A lysine on a helix of the toxin HigB-2 from Marinococcus is the landmark of this site: the starting nanobody gathers its CDR2 around that side chain, beside a glycine-rich target loop. All structures and binding effects here are computed predictions, not measurements.

Target sequence: MHREFIYTPTFDKRWERLKLSDTDLRELEQLLLEDPERGDTETGTGGIKKMRFAPSRSNQGKSGSYRVVYLNIPVTDRTICILIFTKSEQASLSKEEKNELKKLSIQLKQLYGQQ

Starting nanobody: EVQLVESGGGLVQAGESLRLSCAASGSISDAYRAGWYRQPPGKQREGVAAIYDDDTTVYAESVKGRFAISKANAKNTVYLQMNSLRPEDTAVYYCKVNTKKGGYWGQGTQVTVSS

Numbering is sequential along each chain, not an antibody scheme, and the landmark is target Lys109. Every mutation is made in the binder, on the best design so far.

Round 1 introduces Tyr32Thr/Tyr59Phe, which is predicted to impair binding severely. Tyr32 in CDR1 hydrogen-bonds to target Glu37 and Lys49 and rests against Thr41, while Tyr59 in CDR2 only grazes the target. The variant has no reliable modelled placement. Threonine is probably too short to replace those bonds, although either mutation could contribute.

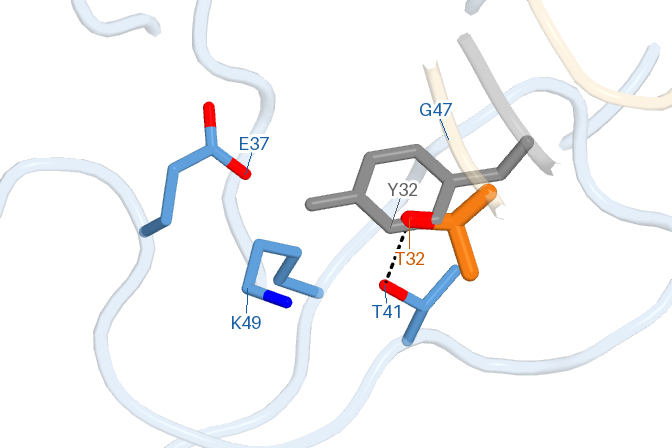
Tyr32Thr, with the old side chain gray, the new one orange, and target Glu37, Thr41 and Lys49 blue. In every panel, a dashed line is a polar contact in that particular model; some don't hold up in repeat predictions, and the text doesn't count them.

Round 2 tries Asp53His/Val58Trp and points to a large loss of predicted affinity. In CDR2, Asp53 hydrogen-bonds to the backbone of target Gly46, and Val58 nestles among target Ile73, Val75, Lys109 and Gly113. No dependable complex emerges. Tryptophan may crowd that patch, and histidine may forfeit the backbone bond.

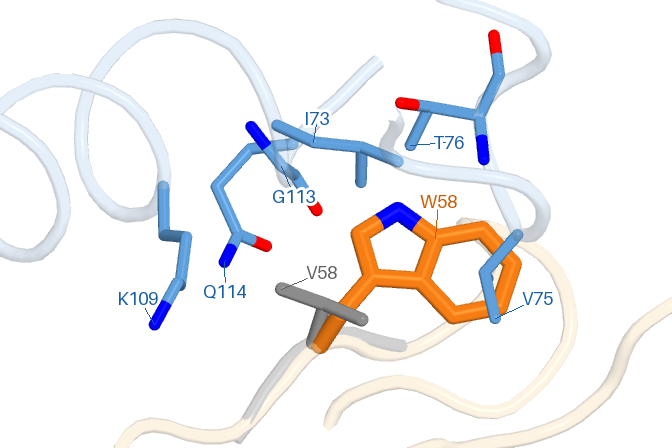
Val58Trp, laid onto the earlier pose, with target Ile73, Val75, Lys109 and Gly113.

With Arg33Glu/Val58Ala in round 3, the binder is expected to grip far worse. Arg33 in CDR1 forms a salt bridge with target Glu37, bonds to the Asn72 backbone and lies against Pro74. The mutations reverse that charge and trim the hydrophobic side chain at 58. Either could be costly, and the new contacts are uncertain.

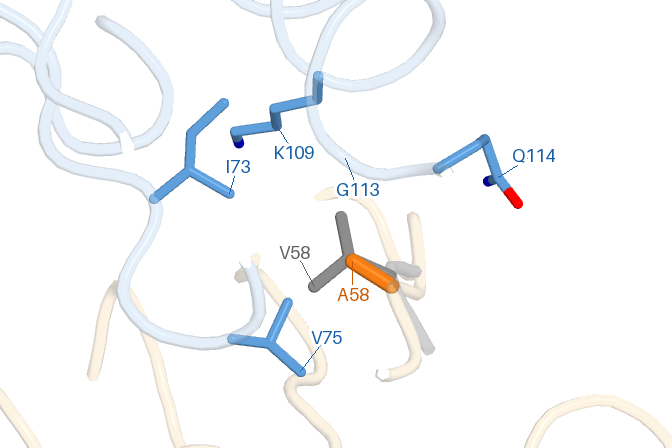
Val58Ala beside target Ile73, Val75, Lys109 and Gly113.

With Arg33Phe/Thr57Ser in round 4, the binder likely ranks below the best design so far in predicted binding. Phenylalanine cannot supply arginine's salt bridge or hydrogen bond, whereas Thr57 in CDR2 has no stable contact to lose. Position 33 is the likelier cause, though the variant cannot be placed with confidence.

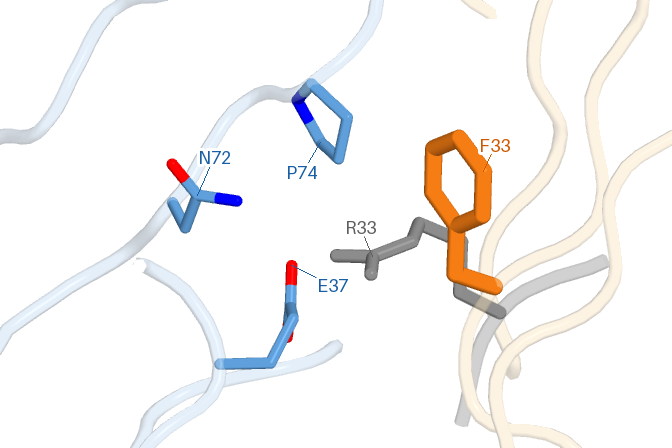
Arg33Phe beside target Glu37, Asn72 and Pro74.

The Ala50Gly/Asp54Trp variant of round 5 is modelled as a much worse binder. In CDR2, Ala50 only brushes target Val75, but Asp54 sits against target Gly46 and pairs with Lys109. No clear binding mode results. Tryptophan removes the complementary charge, and glycine may loosen the binder's backbone. The starting design still stands.

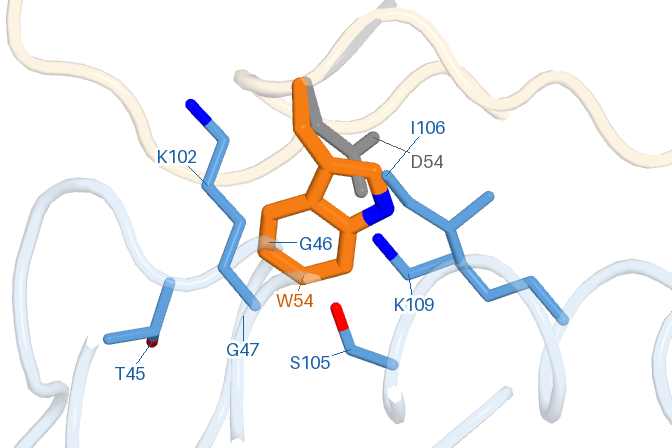
Asp54Trp, laid onto the earlier pose, with target Gly46, Lys102 and Lys109.

The computed verdict on round 6, Arg33Glu/Ala50Tyr, is greatly improved binding. Glu33 gives up arginine's partner, target Glu37, for a salt bridge with target Lys49, although the two acids remain close. Tyr50 lies against target Pro74, a good surface for an aromatic ring. Binder Tyr52 gains packing against target Gly46 and Gly47, and binder Asp54 gains a salt bridge to target Lys102, while the binder loses Tyr32's hydrogen bonds and Thr56's packing.

Since Arg33Glu also appears in round 3, its value probably depends on its companions; tyrosine may take over the proline contact that arginine supplied. Both mutations carry forward.

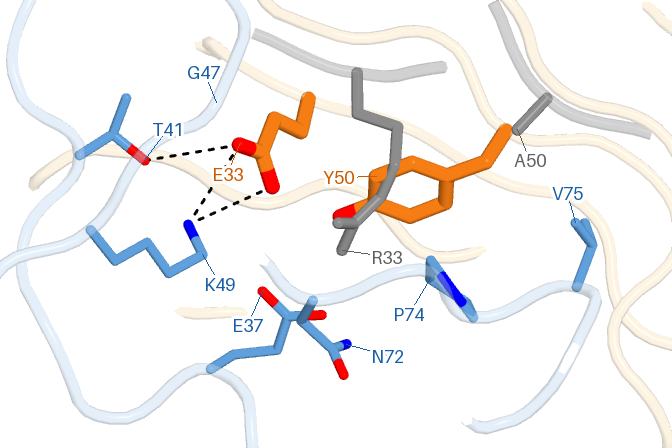
Arg33Glu/Ala50Tyr with target Glu37, Lys49, Pro74 and Val75.

Swapped into this new best design, Tyr50Ala/Asn98Ser in round 7 sharply impairs predicted binding. Ala50 merely skims target Val75 instead of covering Pro74, and position 98 in CDR3 loses its faint contact with target Glu37. Binder Tyr32 regains its hydrogen bonds, but Glu33 loses its salt bridge and Tyr52 its glycine packing. This suggests that Tyr50 supports the wider arrangement, though it does not change alone.

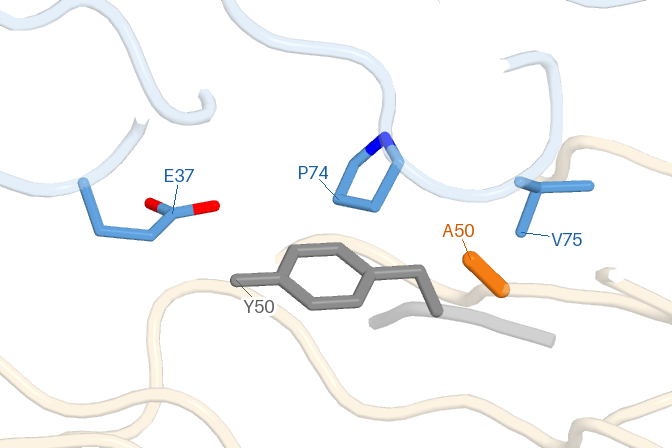
Tyr50Ala beside target Glu37, Pro74 and Val75.

Round 8, Tyr50Val/Tyr52Ala, signals a steep drop in modelled affinity. Tyr52 in CDR2 contacts target Gly46, Gly47, Leu71 and Lys109 and hydrogen-bonds to the Asn72 backbone. Removing both rings probably hollows out the centre of the interface, and no convincing complex remains.

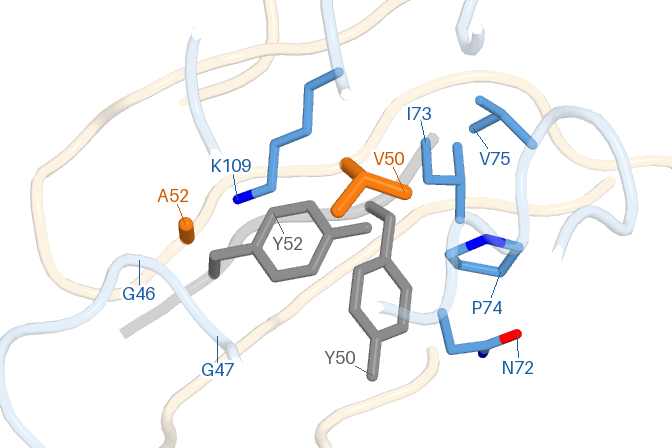
Tyr50Val/Tyr52Ala with target Gly46, Gly47, Asn72, Pro74 and Lys109.

With Tyr50Leu/Thr56Arg in round 9, the predicted grip is far weaker. Leucine offers target Pro74 no flat ring, and arginine puts a positive charge where Thr56 in CDR2 hydrogen-bonds to target Lys109. Both are plausible liabilities, but the variant's placement is too uncertain to confirm either.

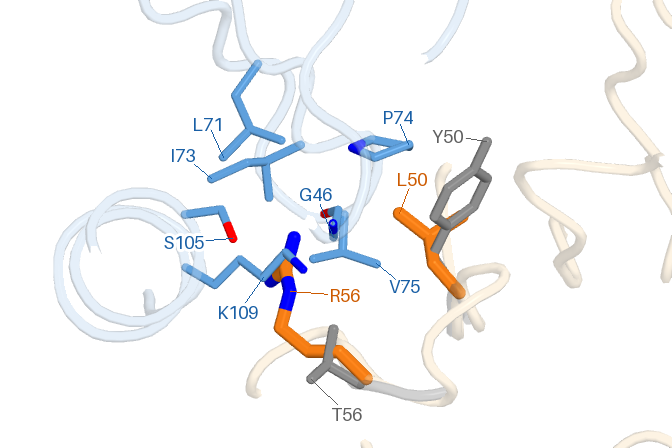
Tyr50Leu/Thr56Arg, laid onto the earlier pose, with target Pro74 and Lys109.

With Glu33Val/Asn98Asp in round 10, the binder is expected to rank well below the best design so far. Valine cannot keep the salt bridge to target Lys49, and aspartate brings a negative charge near target Glu37. Poorer charge matching may explain why no trustworthy pose appears.

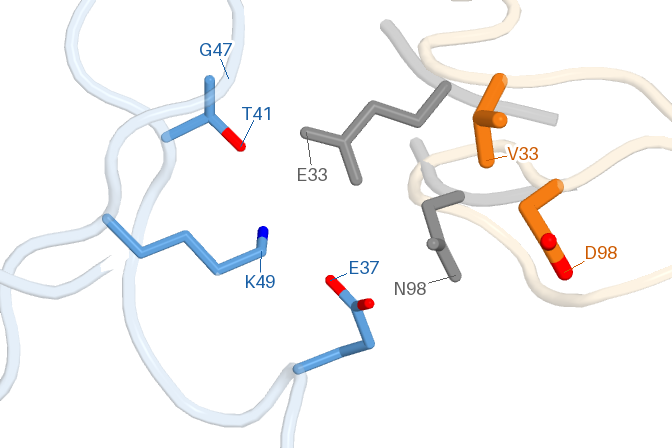
Glu33Val/Asn98Asp with target Glu37, Thr41 and Lys49.

Round 11's Tyr50Met/Tyr52His variant is computed to be a far worse binder. Its contacts are unresolved, but flexible methionine may cover target Pro74 poorly, and histidine, though aromatic, may not span from the target's glycine loop to the Asn72 backbone as tyrosine does.

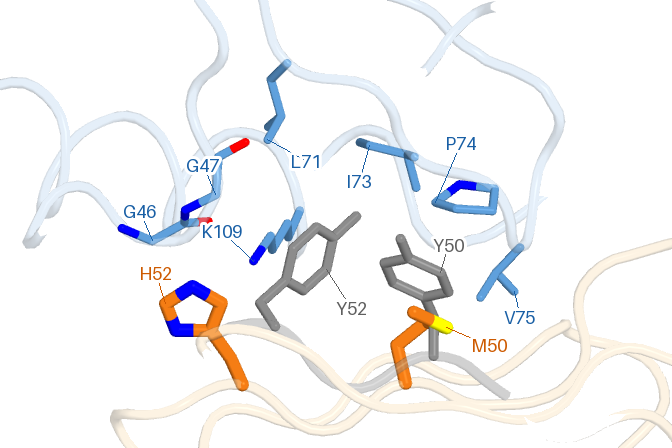
Tyr50Met/Tyr52His with target Gly46, Gly47, Pro74 and Lys109.

For Val58Leu/Lys96Arg in round 12, the predicted verdict is improved binding. Leu58 keeps valine's contact with target Lys109 and trades Val75 for Gly113. In CDR3, Lys96 hardly reaches target Glu37, whereas Arg96 lies against it and forms a salt bridge with target Asp35, plausibly helped by its longer, broader charged end.

Binder Tyr50 adds a hydrogen bond to target Glu37, and binder Asp53 settles against target Gly46. Binder Thr56 switches from bonding to packing with target Lys109, and the bridge to target Lys102 is lost. Neither mutation can take sole credit, and both carry forward.

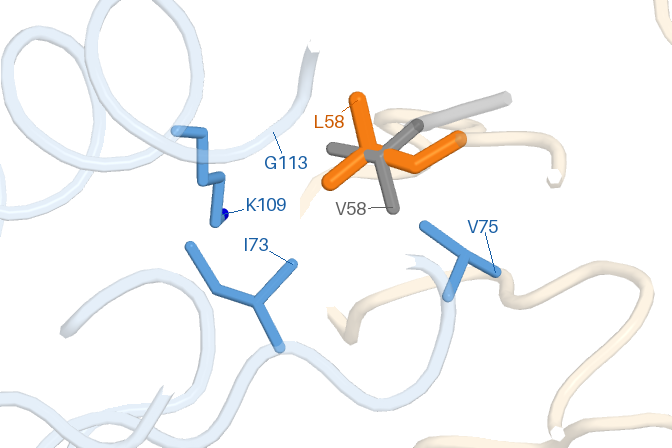
Val58Leu beside target Ile73, Val75, Lys109 and Gly113.

Added to that design in round 13, Tyr52Asn/Leu58Phe is predicted to weaken binding greatly. Asparagine lacks the ring that lies across target Gly46, Gly47 and Lys109, and phenylalanine may be too bulky beside target Gly113. Without a reliable pose, both explanations remain inferences.

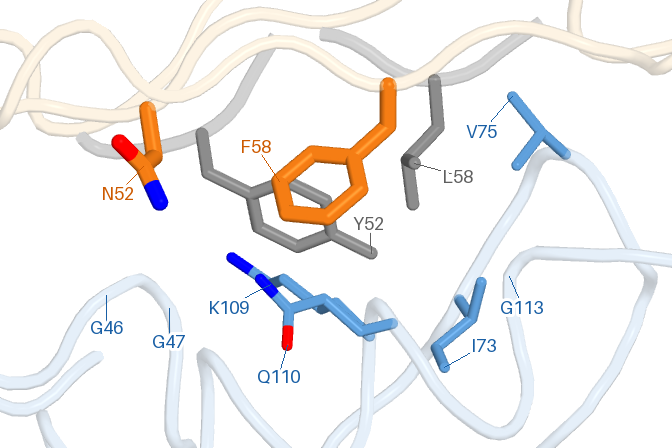
Tyr52Asn/Leu58Phe with target Gly46, Gly47, Lys109 and Gly113.

Round 14 tries Tyr50Lys/Thr56Arg, flagged for a large computed affinity loss. Lysine could in principle pair with target Glu37, but it sacrifices the ring on Pro74, while arginine again risks repelling target Lys109. The modelled complex is too doubtful to separate these effects.

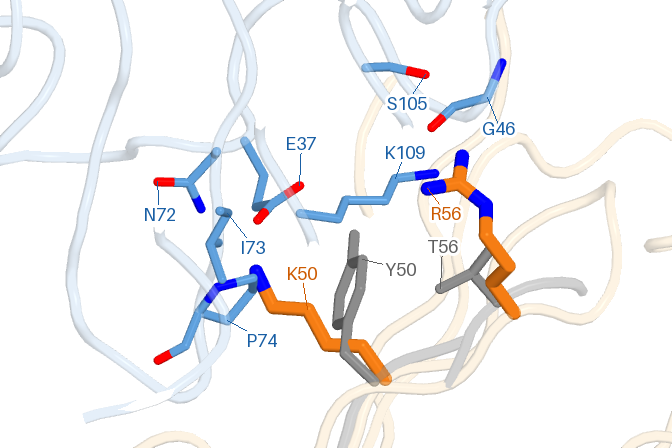
Tyr50Lys/Thr56Arg, laid onto the earlier pose, with target Glu37, Pro74 and Lys109.

With Leu58Arg/Lys100Arg in round 15, the binder is modelled to hold the target far less well. Lys100 in CDR3 only grazes target Asp40 and Thr43, and its replacement keeps the charge. Exchanging leucine's packing for a positive charge beside target Lys109 seems the greater problem, though the new contacts are unknown.

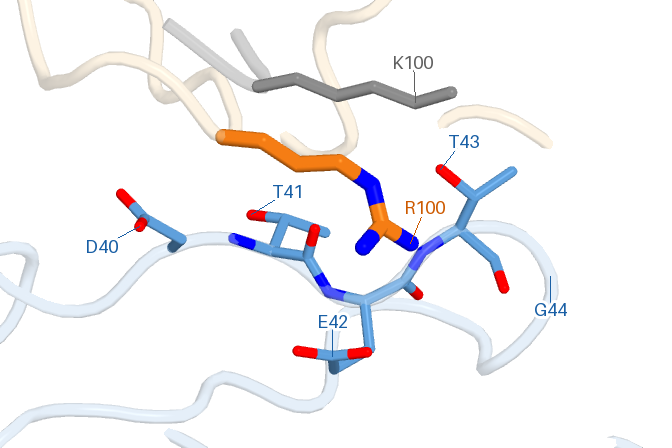
Lys100Arg, laid onto the earlier pose, with target Asp40, Glu42 and Thr43.

With Arg96Gln/Asn98Tyr in round 16, predicted binding ranks far below the best design so far. Gln96 loses the salt bridge to target Asp35 and makes no lasting contact. Tyr98 bonds to Asp35 and leans on target Glu37, replacing asparagine's hydrogen bond there. Binder Glu33, Gln44 and Asp53 also lose hydrogen bonds, and renewed contacts with target Lys102 and Val75 apparently do not compensate.

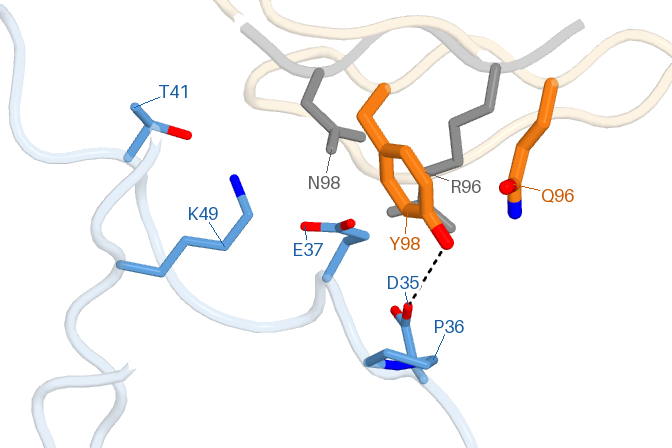
Arg96Gln/Asn98Tyr with target Asp35, Glu37 and Thr41.

The best design overall comes from round 12 and carries Arg33Glu/Ala50Tyr/Val58Leu/Lys96Arg. It is predicted to bind far better than the start, with moderate confidence in the modelled interface.

Final nanobody: EVQLVESGGGLVQAGESLRLSCAASGSISDAYEAGWYRQPPGKQREGVAYIYDDDTTLYAESVKGRFAISKANAKNTVYLQMNSLRPEDTAVYYCRVNTKKGGYWGQGTQVTVSS

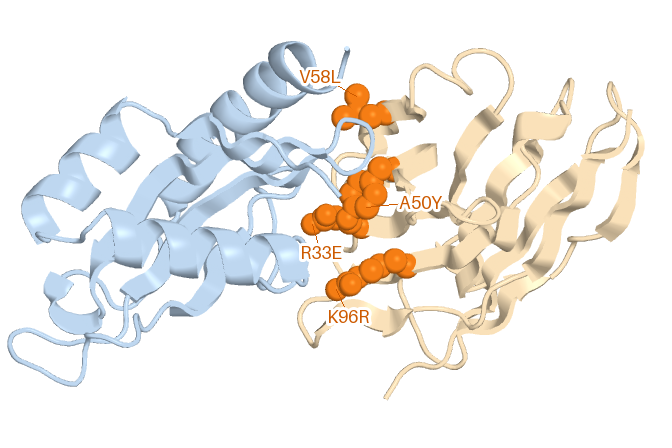
The final complex, with the target pale blue, the binder pale orange, and side chains that differ from the start as orange spheres.

The predictions favor a binder with an aromatic CDR2 centre: Tyr50 against target Pro74 and bonded to Glu37, and Tyr52 across target Gly46 and Gly47 and bonded to the Asn72 backbone. Around these, they favor binder Asp53 for the glycine loop's backbone, with acidic Asp54, small Thr56 and medium aliphatic Leu58 surrounding target Lys109. Further out, they favor matched charges: binder Glu33, in company with Tyr50, for target Lys49, and binder Arg96 for target Asp35, with neutral Asn98 bonding to target Glu37.

Because the mutations all come in pairs, single-position advice is tentative. Still, the predictions argue against replacing either central tyrosine, removing the charge at binder positions 33, 54 or 96, placing arginine at 56 or 58, or putting large rings at 54 or 58.